Interviewer: What surface of the target does the binder cover?

Designer: A patch of beta strands, with neighbouring helices and loops, on an archaeal PLD phosphodiesterase domain-containing protein. The helical minibinder meets it mainly through its first two helices and the following loop. Every binding verdict here is computed from predicted structures, and nothing is measured.

Interviewer: The target sequence is MHPQDLLETCFSPKGNCAGRVAYWVGRANSSIHILIYSFTLNAIGDALVQAKRRGIDVKIVWDEGNWNATGSEYQKLKNSGIAIRIDHRHGLLHDKVAIIDQHIIITGSFNWSQAANQENRENLVVIDSPAWASAYEQHFQQVWNATTP

The starting binder is SLEKRIKVKEDLVNELAEIANENGNKQLVAAIVLAGSSAFVNPYIKSDKEFFKLQKDIVKEYAKDNPEEAKKLIKVIDKYEKKVEKVVEEEKQ

Predicted structure:
């Protein structure tokens, strides 16, 4: 990885990593593909709804155990027309990954939850690398094609 | 268990990243976090042993100009490797 590929680092609880994810979602121009474990943060859900309204290709694969948890953003996102699939076939989906415009990756330990944003020690990086984005996208497509709505 | 081993690896990545961040070594932070991402994007990591070796190799490369940082981080990695070895040994019983 080259030094210029690193766009940002963020550490919870003080770094407002929720706001950083929402910021990069808001800058998407074509696609946002997501593999997520826990997603209860309204700010990120709202940013994805707005991206969908802009015509961005938003797709989400969600962990089977967490898609309908208390406070889940699932219903809001589904009602907005965002394509969502649940990973029933692969057990635990522990990823917290967003692939933006096929060249930006958001990854780390940061679940998209209030605990991860304000309580837990978490890490998050934003990387601009077509090569890494391609590797993540290949896996995203494999999981996506093995799941159904 | 798989969950116990994942937790140990996540705790390691967080501790390494926090130390590197405190030292201002942003390249090391990014390398640690990316290598510690889920297994689907790290085809080079097929075992716990390879995971810890990769973390050590990253520290040696990105902290080579700061021997005290590298030494401290290697000690942290060794601590967590012992924790995983205990989990694996218990699973064989």
């Amino acid at each position: 990885m080259h030094p210029q590929d690193l766009l940002e680092t963020c550490f919870s609880p003080k770094g407002n990593c929720a706001g950083r994810v929402a910021y990069w979602v808001g800058r998407a121009n074509s696609s946002i593909h997501i593999l997520i474990y826990s997603f209860t943060l309204n700010a990120i859900g709202d940013a994805l709804v707005q991206a969908k309204r802009r015509g961005i290709d938003v797709k989400i694969v969600w962990d089977e155990g967490n898609w309908n948890a208390t406070g889940s953003e699932y219903q809001k996102l589904k009602n907005s027309g965002i394509a969502i699939r649940i990973d029933h076939r692969h057990g635990l989906l522990h990823d917290k990954v967003a692939i933006i415009d096929q060249h930006i990756i958001i990854t780390g330990s940061f679940n998209w939850s209030q605990a991860a944003n304000q309580e837990n020690r978490e890490n998050l990086v934003v990387i601009d690398s077509p090569a890494w984005a391609s590797a993540y996208e290949q896996h995203f497509q494999q999981v996506w094609n093995a799941t159904t709505p | 268990s798989l969950e116990k081993r994942i937790k140990v690896k996540e705790d390691l990545v967080n501790e390494l990243a926090e130390i590197a961040n405190e030292n201002g070594n942003k390249q090391l932070v990014a390398a640690i976090v990316l290598a510690g991402s889920s297994a689907f994007v790290n085809p080079y990591i097929k075992s716990d042993k390879e995971f810890f070796k990769l973390q050590k190799d990253i520290v040696k490369e990105y902290a080579k100009d700061n021997p005290e940082e590298a030494k401290k981080l290697i000690k942290v990695i060794d601590k967590y490797e012992k924790k995983v070895e205990k989990v694996v040994e218990e699973e064989k019983q």

Each step modifies the baseline, the best design so far. What do the binder replacements K26R and V33F do?

Designer: Predicted affinity decreases sharply, and no reliable pose emerges. Binder Lys26 only grazes target Leu6, whereas Val33, in helix 2, rests against target Asn123 and Val125. A phenyl ring may overcrowd that spot, though the two replacements aren't separated.

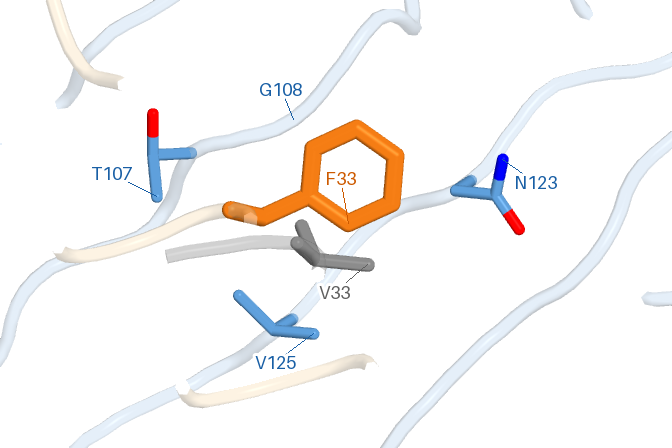
V33F beside target Asn123 and Val125, with the old side chain gray, the new one orange and target residues blue. Here and below, any dashes link polar atoms that lie close in one sampled model; the discussion ignores those that don't recur across predictions.

Interviewer: How about N14M, A17V and V33T?

Designer: They score below the baseline, with the binder's placement uncertain. In helix 1, Asn14 hydrogen-bonds to target Asn123 and Ala17 sits against target Phe11. Methionine gives up the amide, valine adds bulk and threonine makes position 33 more polar; any could matter.

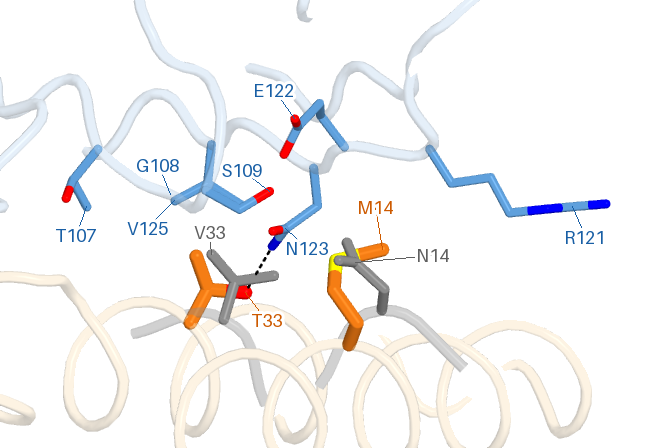
V33T and N14M with target Arg121, Asn123 and Val125.

Interviewer: And S38V with F40N?

Designer: The modelled interface holds about level. Binder Val38 gains packing against target Tyr136, as does Leu2 against target Leu92. Meanwhile loop position 40 lets go of target Asp95 and His139, and binder Val41 leaves target Tyr136. Gains may offset losses. The starting design stays.

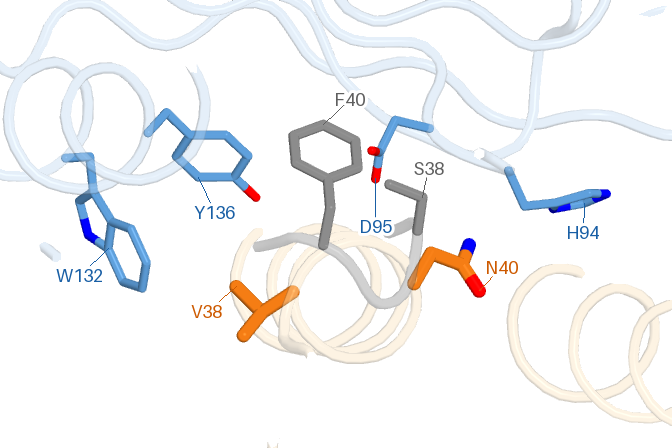
F40N and S38V near target Asp95 and Tyr136, with the old binder overlaid on the new pose.

Interviewer: What follows from E10K, V33I and V41N?

Designer: That design underperforms in silico and has no dependable pose. Binder Glu10 hydrogen-bonds to target His94, and lysine reverses its charge. Isoleucine also enlarges position 33, while asparagine makes Val41's contact with target Tyr136 polar.

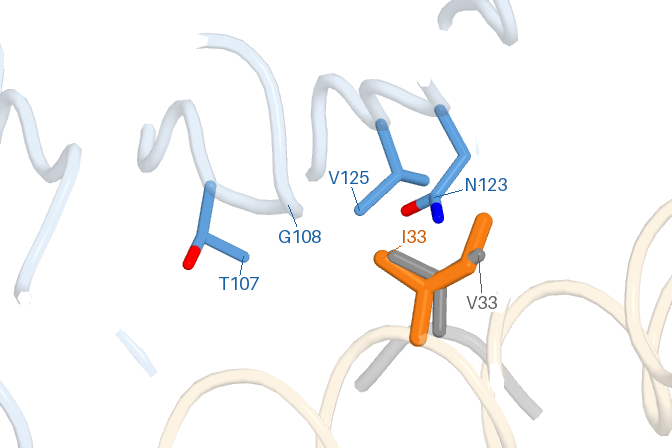
V33I with target Thr107, Asn123 and Val125.

Interviewer: Where do A17F and F40L lead?

Designer: The modelled interface deteriorates badly, leaving the binding mode unresolved. Binder Phe40 lies against target Asp95 and His139, but the earlier step tolerated losing that ring. I suspect the bulk added at Ala17, facing target Phe11.

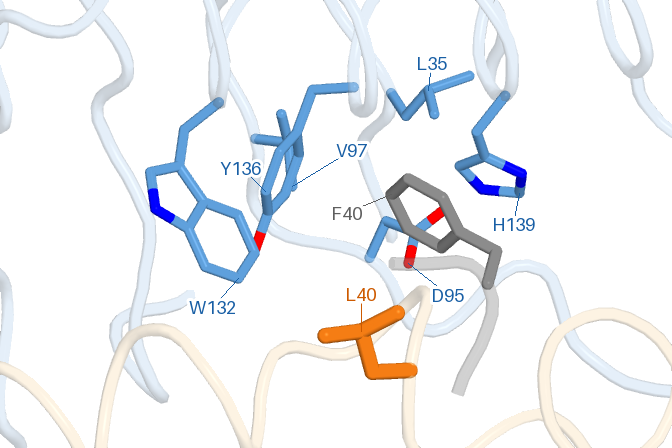
F40L with target Asp95, Tyr136 and His139.

Interviewer: What about V33Q alone?

Designer: It scores far below the baseline. Valine fits against target Asn123 and Val125, while glutamine yields no trustworthy pose. A longer, polar side chain probably suits this close packing poorly.

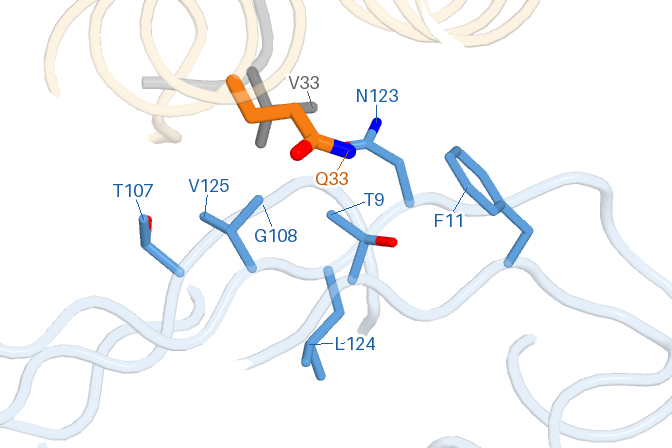
V33Q with target Thr107, Asn123 and Val125.

Interviewer: Next, A17P and S37T?

Designer: Predicted affinity decreases, and the pose becomes doubtful. Proline could disrupt helix 1 beside target Phe11. In helix 2, Ser37 hydrogen-bonds to target Thr107 and Tyr136; threonine keeps the hydroxyl, but its methyl may not fit.

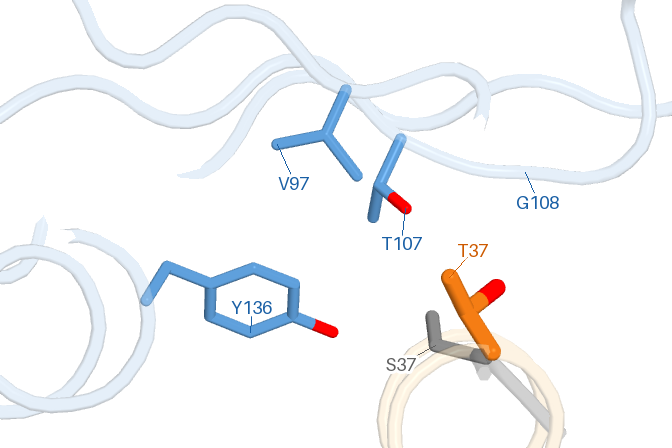
S37T with target Thr107 and Tyr136.

Interviewer: How does N14Y fare?

Designer: It underperforms heavily in silico, without a convincing pose. Binder Asn14 hydrogen-bonds to target Asn123, and a large, rigid ring presumably cannot present its polar group in the same place.

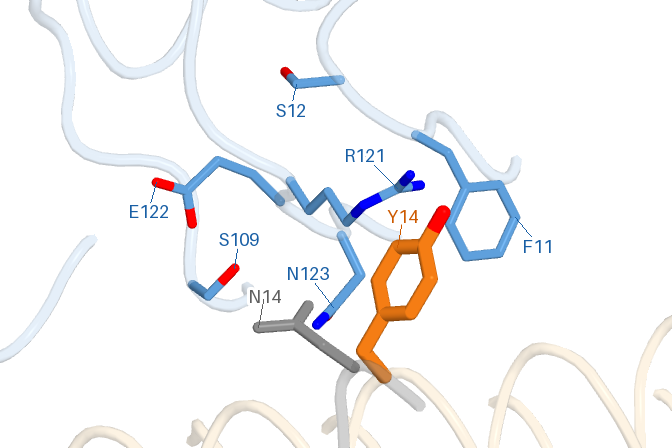
N14Y with target Arg121, Glu122 and Asn123.

Interviewer: Then N42R, Q55L and D65E?

Designer: Predicted affinity increases, and this becomes the baseline. Position 55 is in helix 3 and the others are in loops; none holds a steady target contact in this comparison. Binder Phe40 even leaves target Asp95, and Val41 leaves target Tyr136. The contacts don't explain the gain.

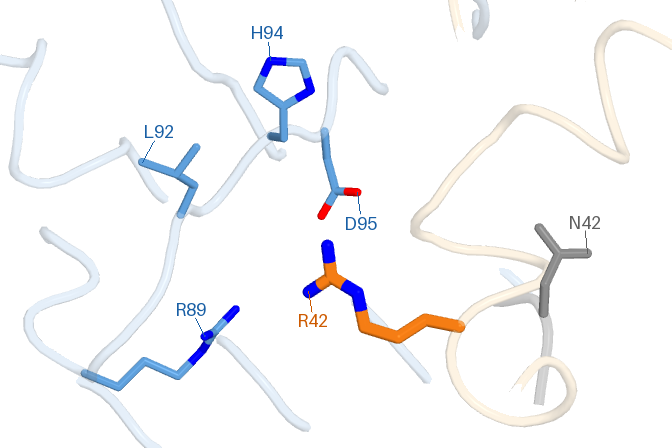
N42R near target Arg89 and His94, with the old binder overlaid on the new pose.

Interviewer: On that baseline, what do E3Q, A30S and L34K give?

Designer: A steep decrease in predicted affinity, with no settled pose. Binder Glu3 has no lasting contact, but in helix 2, Ala30 meets target Met1 and Leu6, and Leu34 nestles against target Ile127, Trp132 and Tyr136. Putting a hydroxyl and a charge on those largely nonpolar surfaces is probably costly.

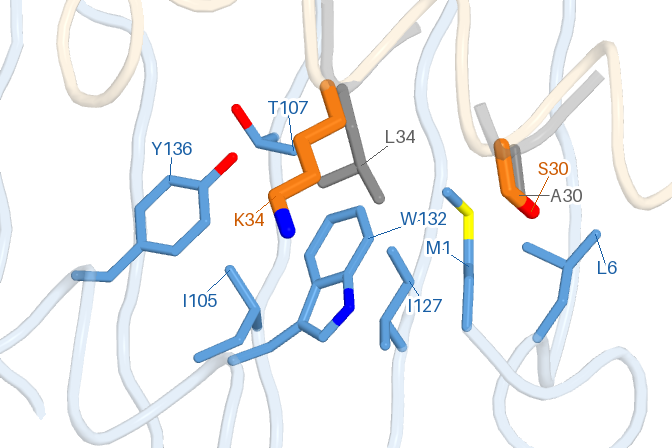
L34K and A30S with target Leu6, Ile127 and Trp132.

Interviewer: And L34W by itself?

Designer: The modelled interface deteriorates severely, and the binder cannot be placed with confidence. Tryptophan is hydrophobic too, so the likely problem is fitting it into leucine's space among target Ile127, Trp132 and Tyr136.

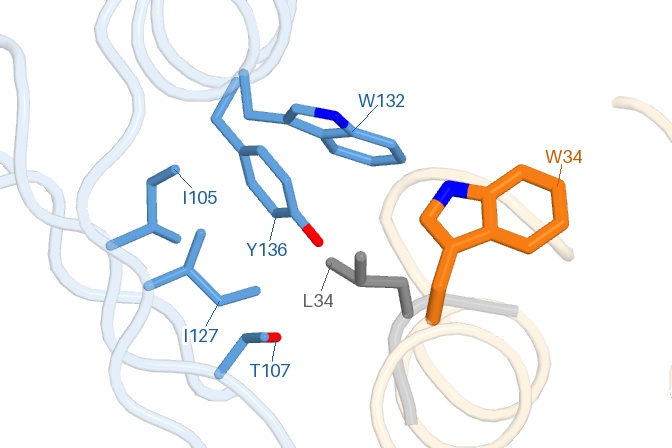
L34W with target Ile127, Trp132 and Tyr136.

Interviewer: What does A17G do?

Designer: It scores well below the baseline and lacks a reliable pose. Glycine removes the methyl that touches target Phe11 and tends to loosen helices; both may contribute.

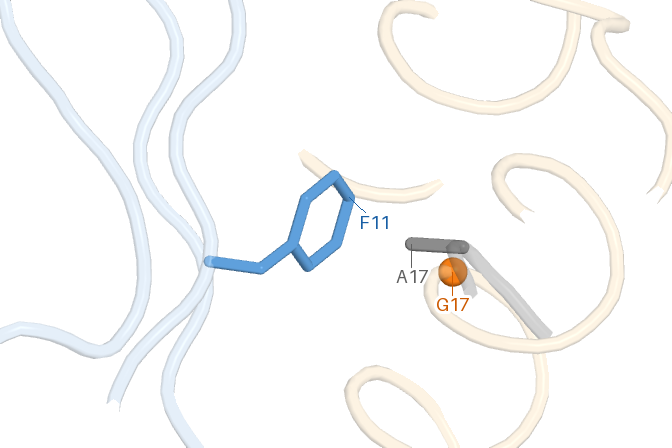
A17G with target Phe11.

Interviewer: How do V29F, L34Q and S38T compare?

Designer: Predicted affinity decreases greatly, and the pose is unclear. In helix 2, Val29 just brushes target Thr9 and Val125, and Ser38 has no steady partner. Polar glutamine in Leu34's hydrophobic niche is a plausible cause, though the new ring could also crowd the interface.

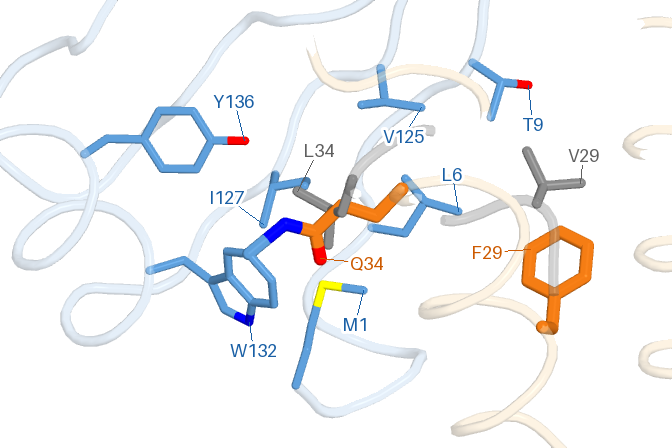
L34Q and V29F with target Thr9, Ile127 and Trp132.

Interviewer: And A17F on its own?

Designer: It underperforms by a wide margin in silico, with no credible pose, so it needs no help from F40L to do harm. Together with the glycine result, this suggests that target Phe11 wants a methyl against it and leaves little room for more.

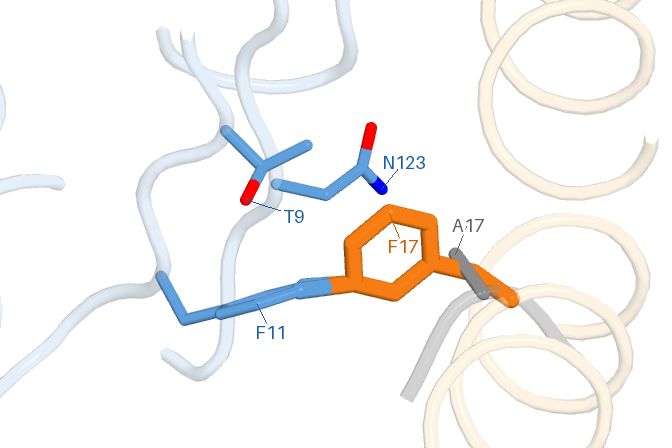
A17F with target Thr9, Phe11 and Asn123.

Interviewer: What happens with N14E?

Designer: The modelled interface improves, and Glu14 is carried forward. Like asparagine in the baseline, it packs against target Arg121 and Glu122 and hydrogen-bonds to target Asn123, including its backbone. The contacts therefore offer no clear reason. A carboxylate may accept those bonds better or benefit from target Arg121, although target Glu122 brings a like charge close.

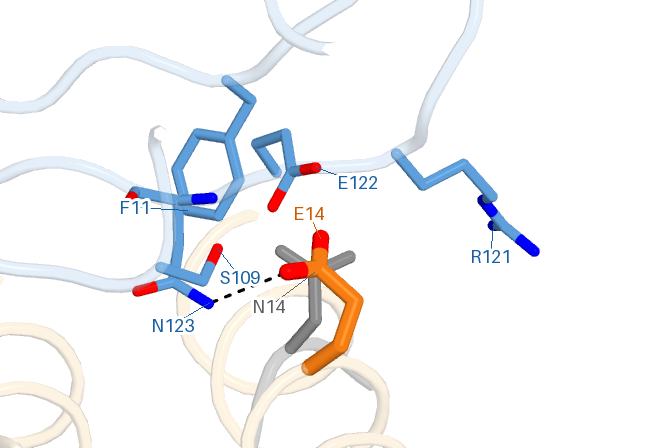
N14E with target Arg121, Glu122 and Asn123.

Interviewer: Now S37G and R42K?

Designer: The pair scores far below the baseline. Binder Ser37's hydrogen bond to target Tyr136 dwindles to a faint touch with glycine. Binder Arg42, which in this baseline hydrogen-bonds to target His139 while sitting near the like-charged target Arg89, becomes a lysine with no steady contact. Either lost bond could matter.

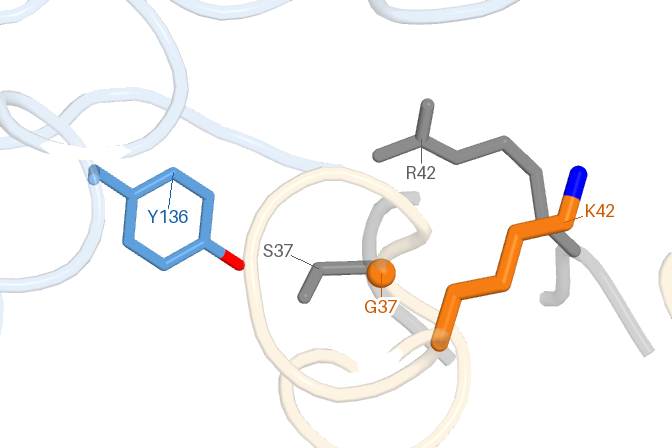
R42K and S37G with target Tyr136, the old binder overlaid on the new pose.

Interviewer: What about R42N and V84L?

Designer: They outperform the baseline in silico and are kept. Restoring binder Asn42 sacrifices the bond to target His139 but removes possible repulsion from target Arg89. Position 84, in helix 4, stays off the interface, and binder Glu10 gains a salt bridge to target Lys96. Neither replacement can take sole credit, but the dispensable His139 bond points to Ser37 as the previous step's more important loss.

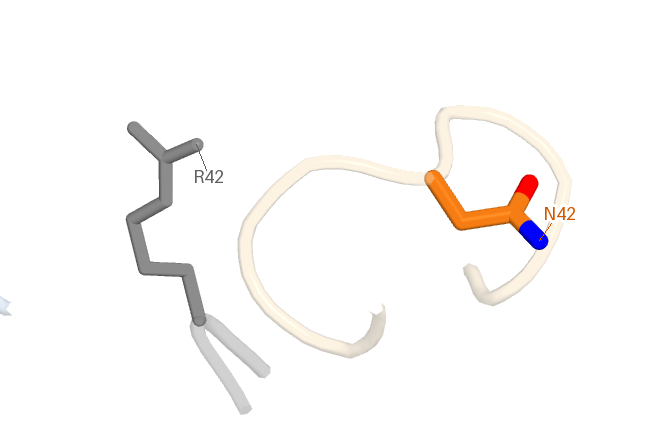
R42N, with the old binder overlaid on the new pose and no target residue close enough to draw.

Interviewer: And E14D with S37N?

Designer: Predicted affinity decreases markedly. The shorter Asp14 hydrogen-bonds to target Ser109 and Asn123, but loses the backbone bond and the packing on target Arg121 and Glu122, while staying near the latter's charge. Binder Asn37 leans on target Gly108 instead of bonding to target Thr107 and Tyr136. New packing of binder Phe40 on target Tyr136 and His139 apparently cannot compensate.

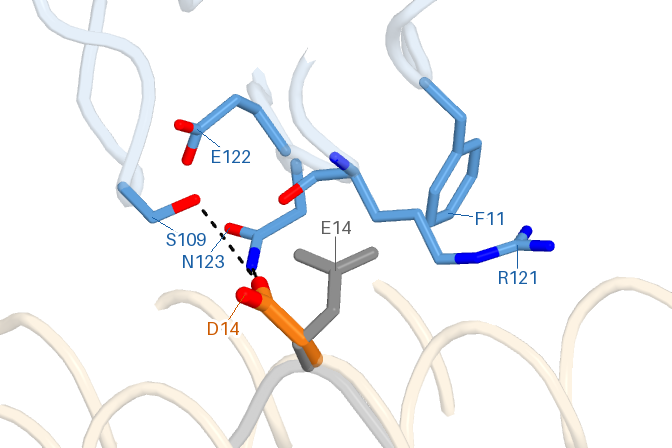
E14D with target Ser109, Arg121, Glu122 and Asn123.

Interviewer: Which design is best overall?

Designer: The one carrying N14E, Q55L, D65E and V84L. It scores far above the start, with a confidently predicted interface. Its sequence is SLEKRIKVKEDLVEELAEIANENGNKQLVAAIVLAGSSAFVNPYIKSDKEFFKLLKDIVKEYAKENPEEAKKLIKVIDKYEKKLEKVVEEEKQ

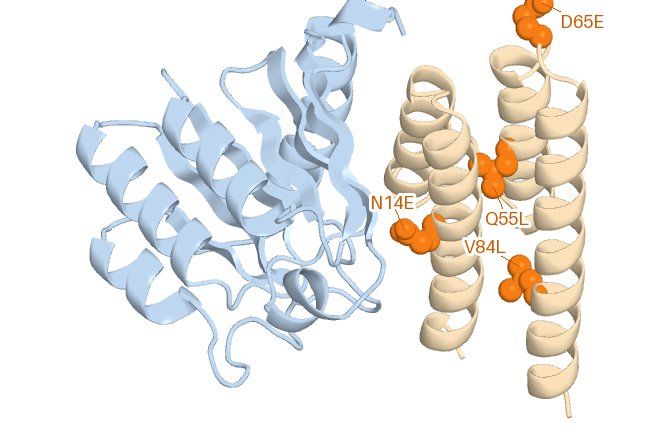
The final complex, with the target pale blue, the binder pale orange and side chains that differ from the start as orange spheres.

Interviewer: So what does this target want from a binder?

Designer: The predictions favor compact nonpolar packing flanked by well-placed polar groups. The clearest preferences, from single replacements, are binder Ala17 against target Phe11, Val33 against target Asn123 and Val125, Leu34 against target Ile127 and Trp132, and Glu14 reaching target Asn123.

With less certainty, because they change only in combinations, the predictions favor binder Ser37 bonding to target Thr107 and Tyr136, Glu10 pairing with target His94 and Lys96, and a small Ala30 against target Met1 and Leu6. Binder Phe40 looks more negotiable.

They argue against large aromatic rings at binder positions 14, 17 and 34, glycine at 17, long polar side chains at 33 and probably 34, and probably anything that disturbs the serine's hydrogen bonds at 37.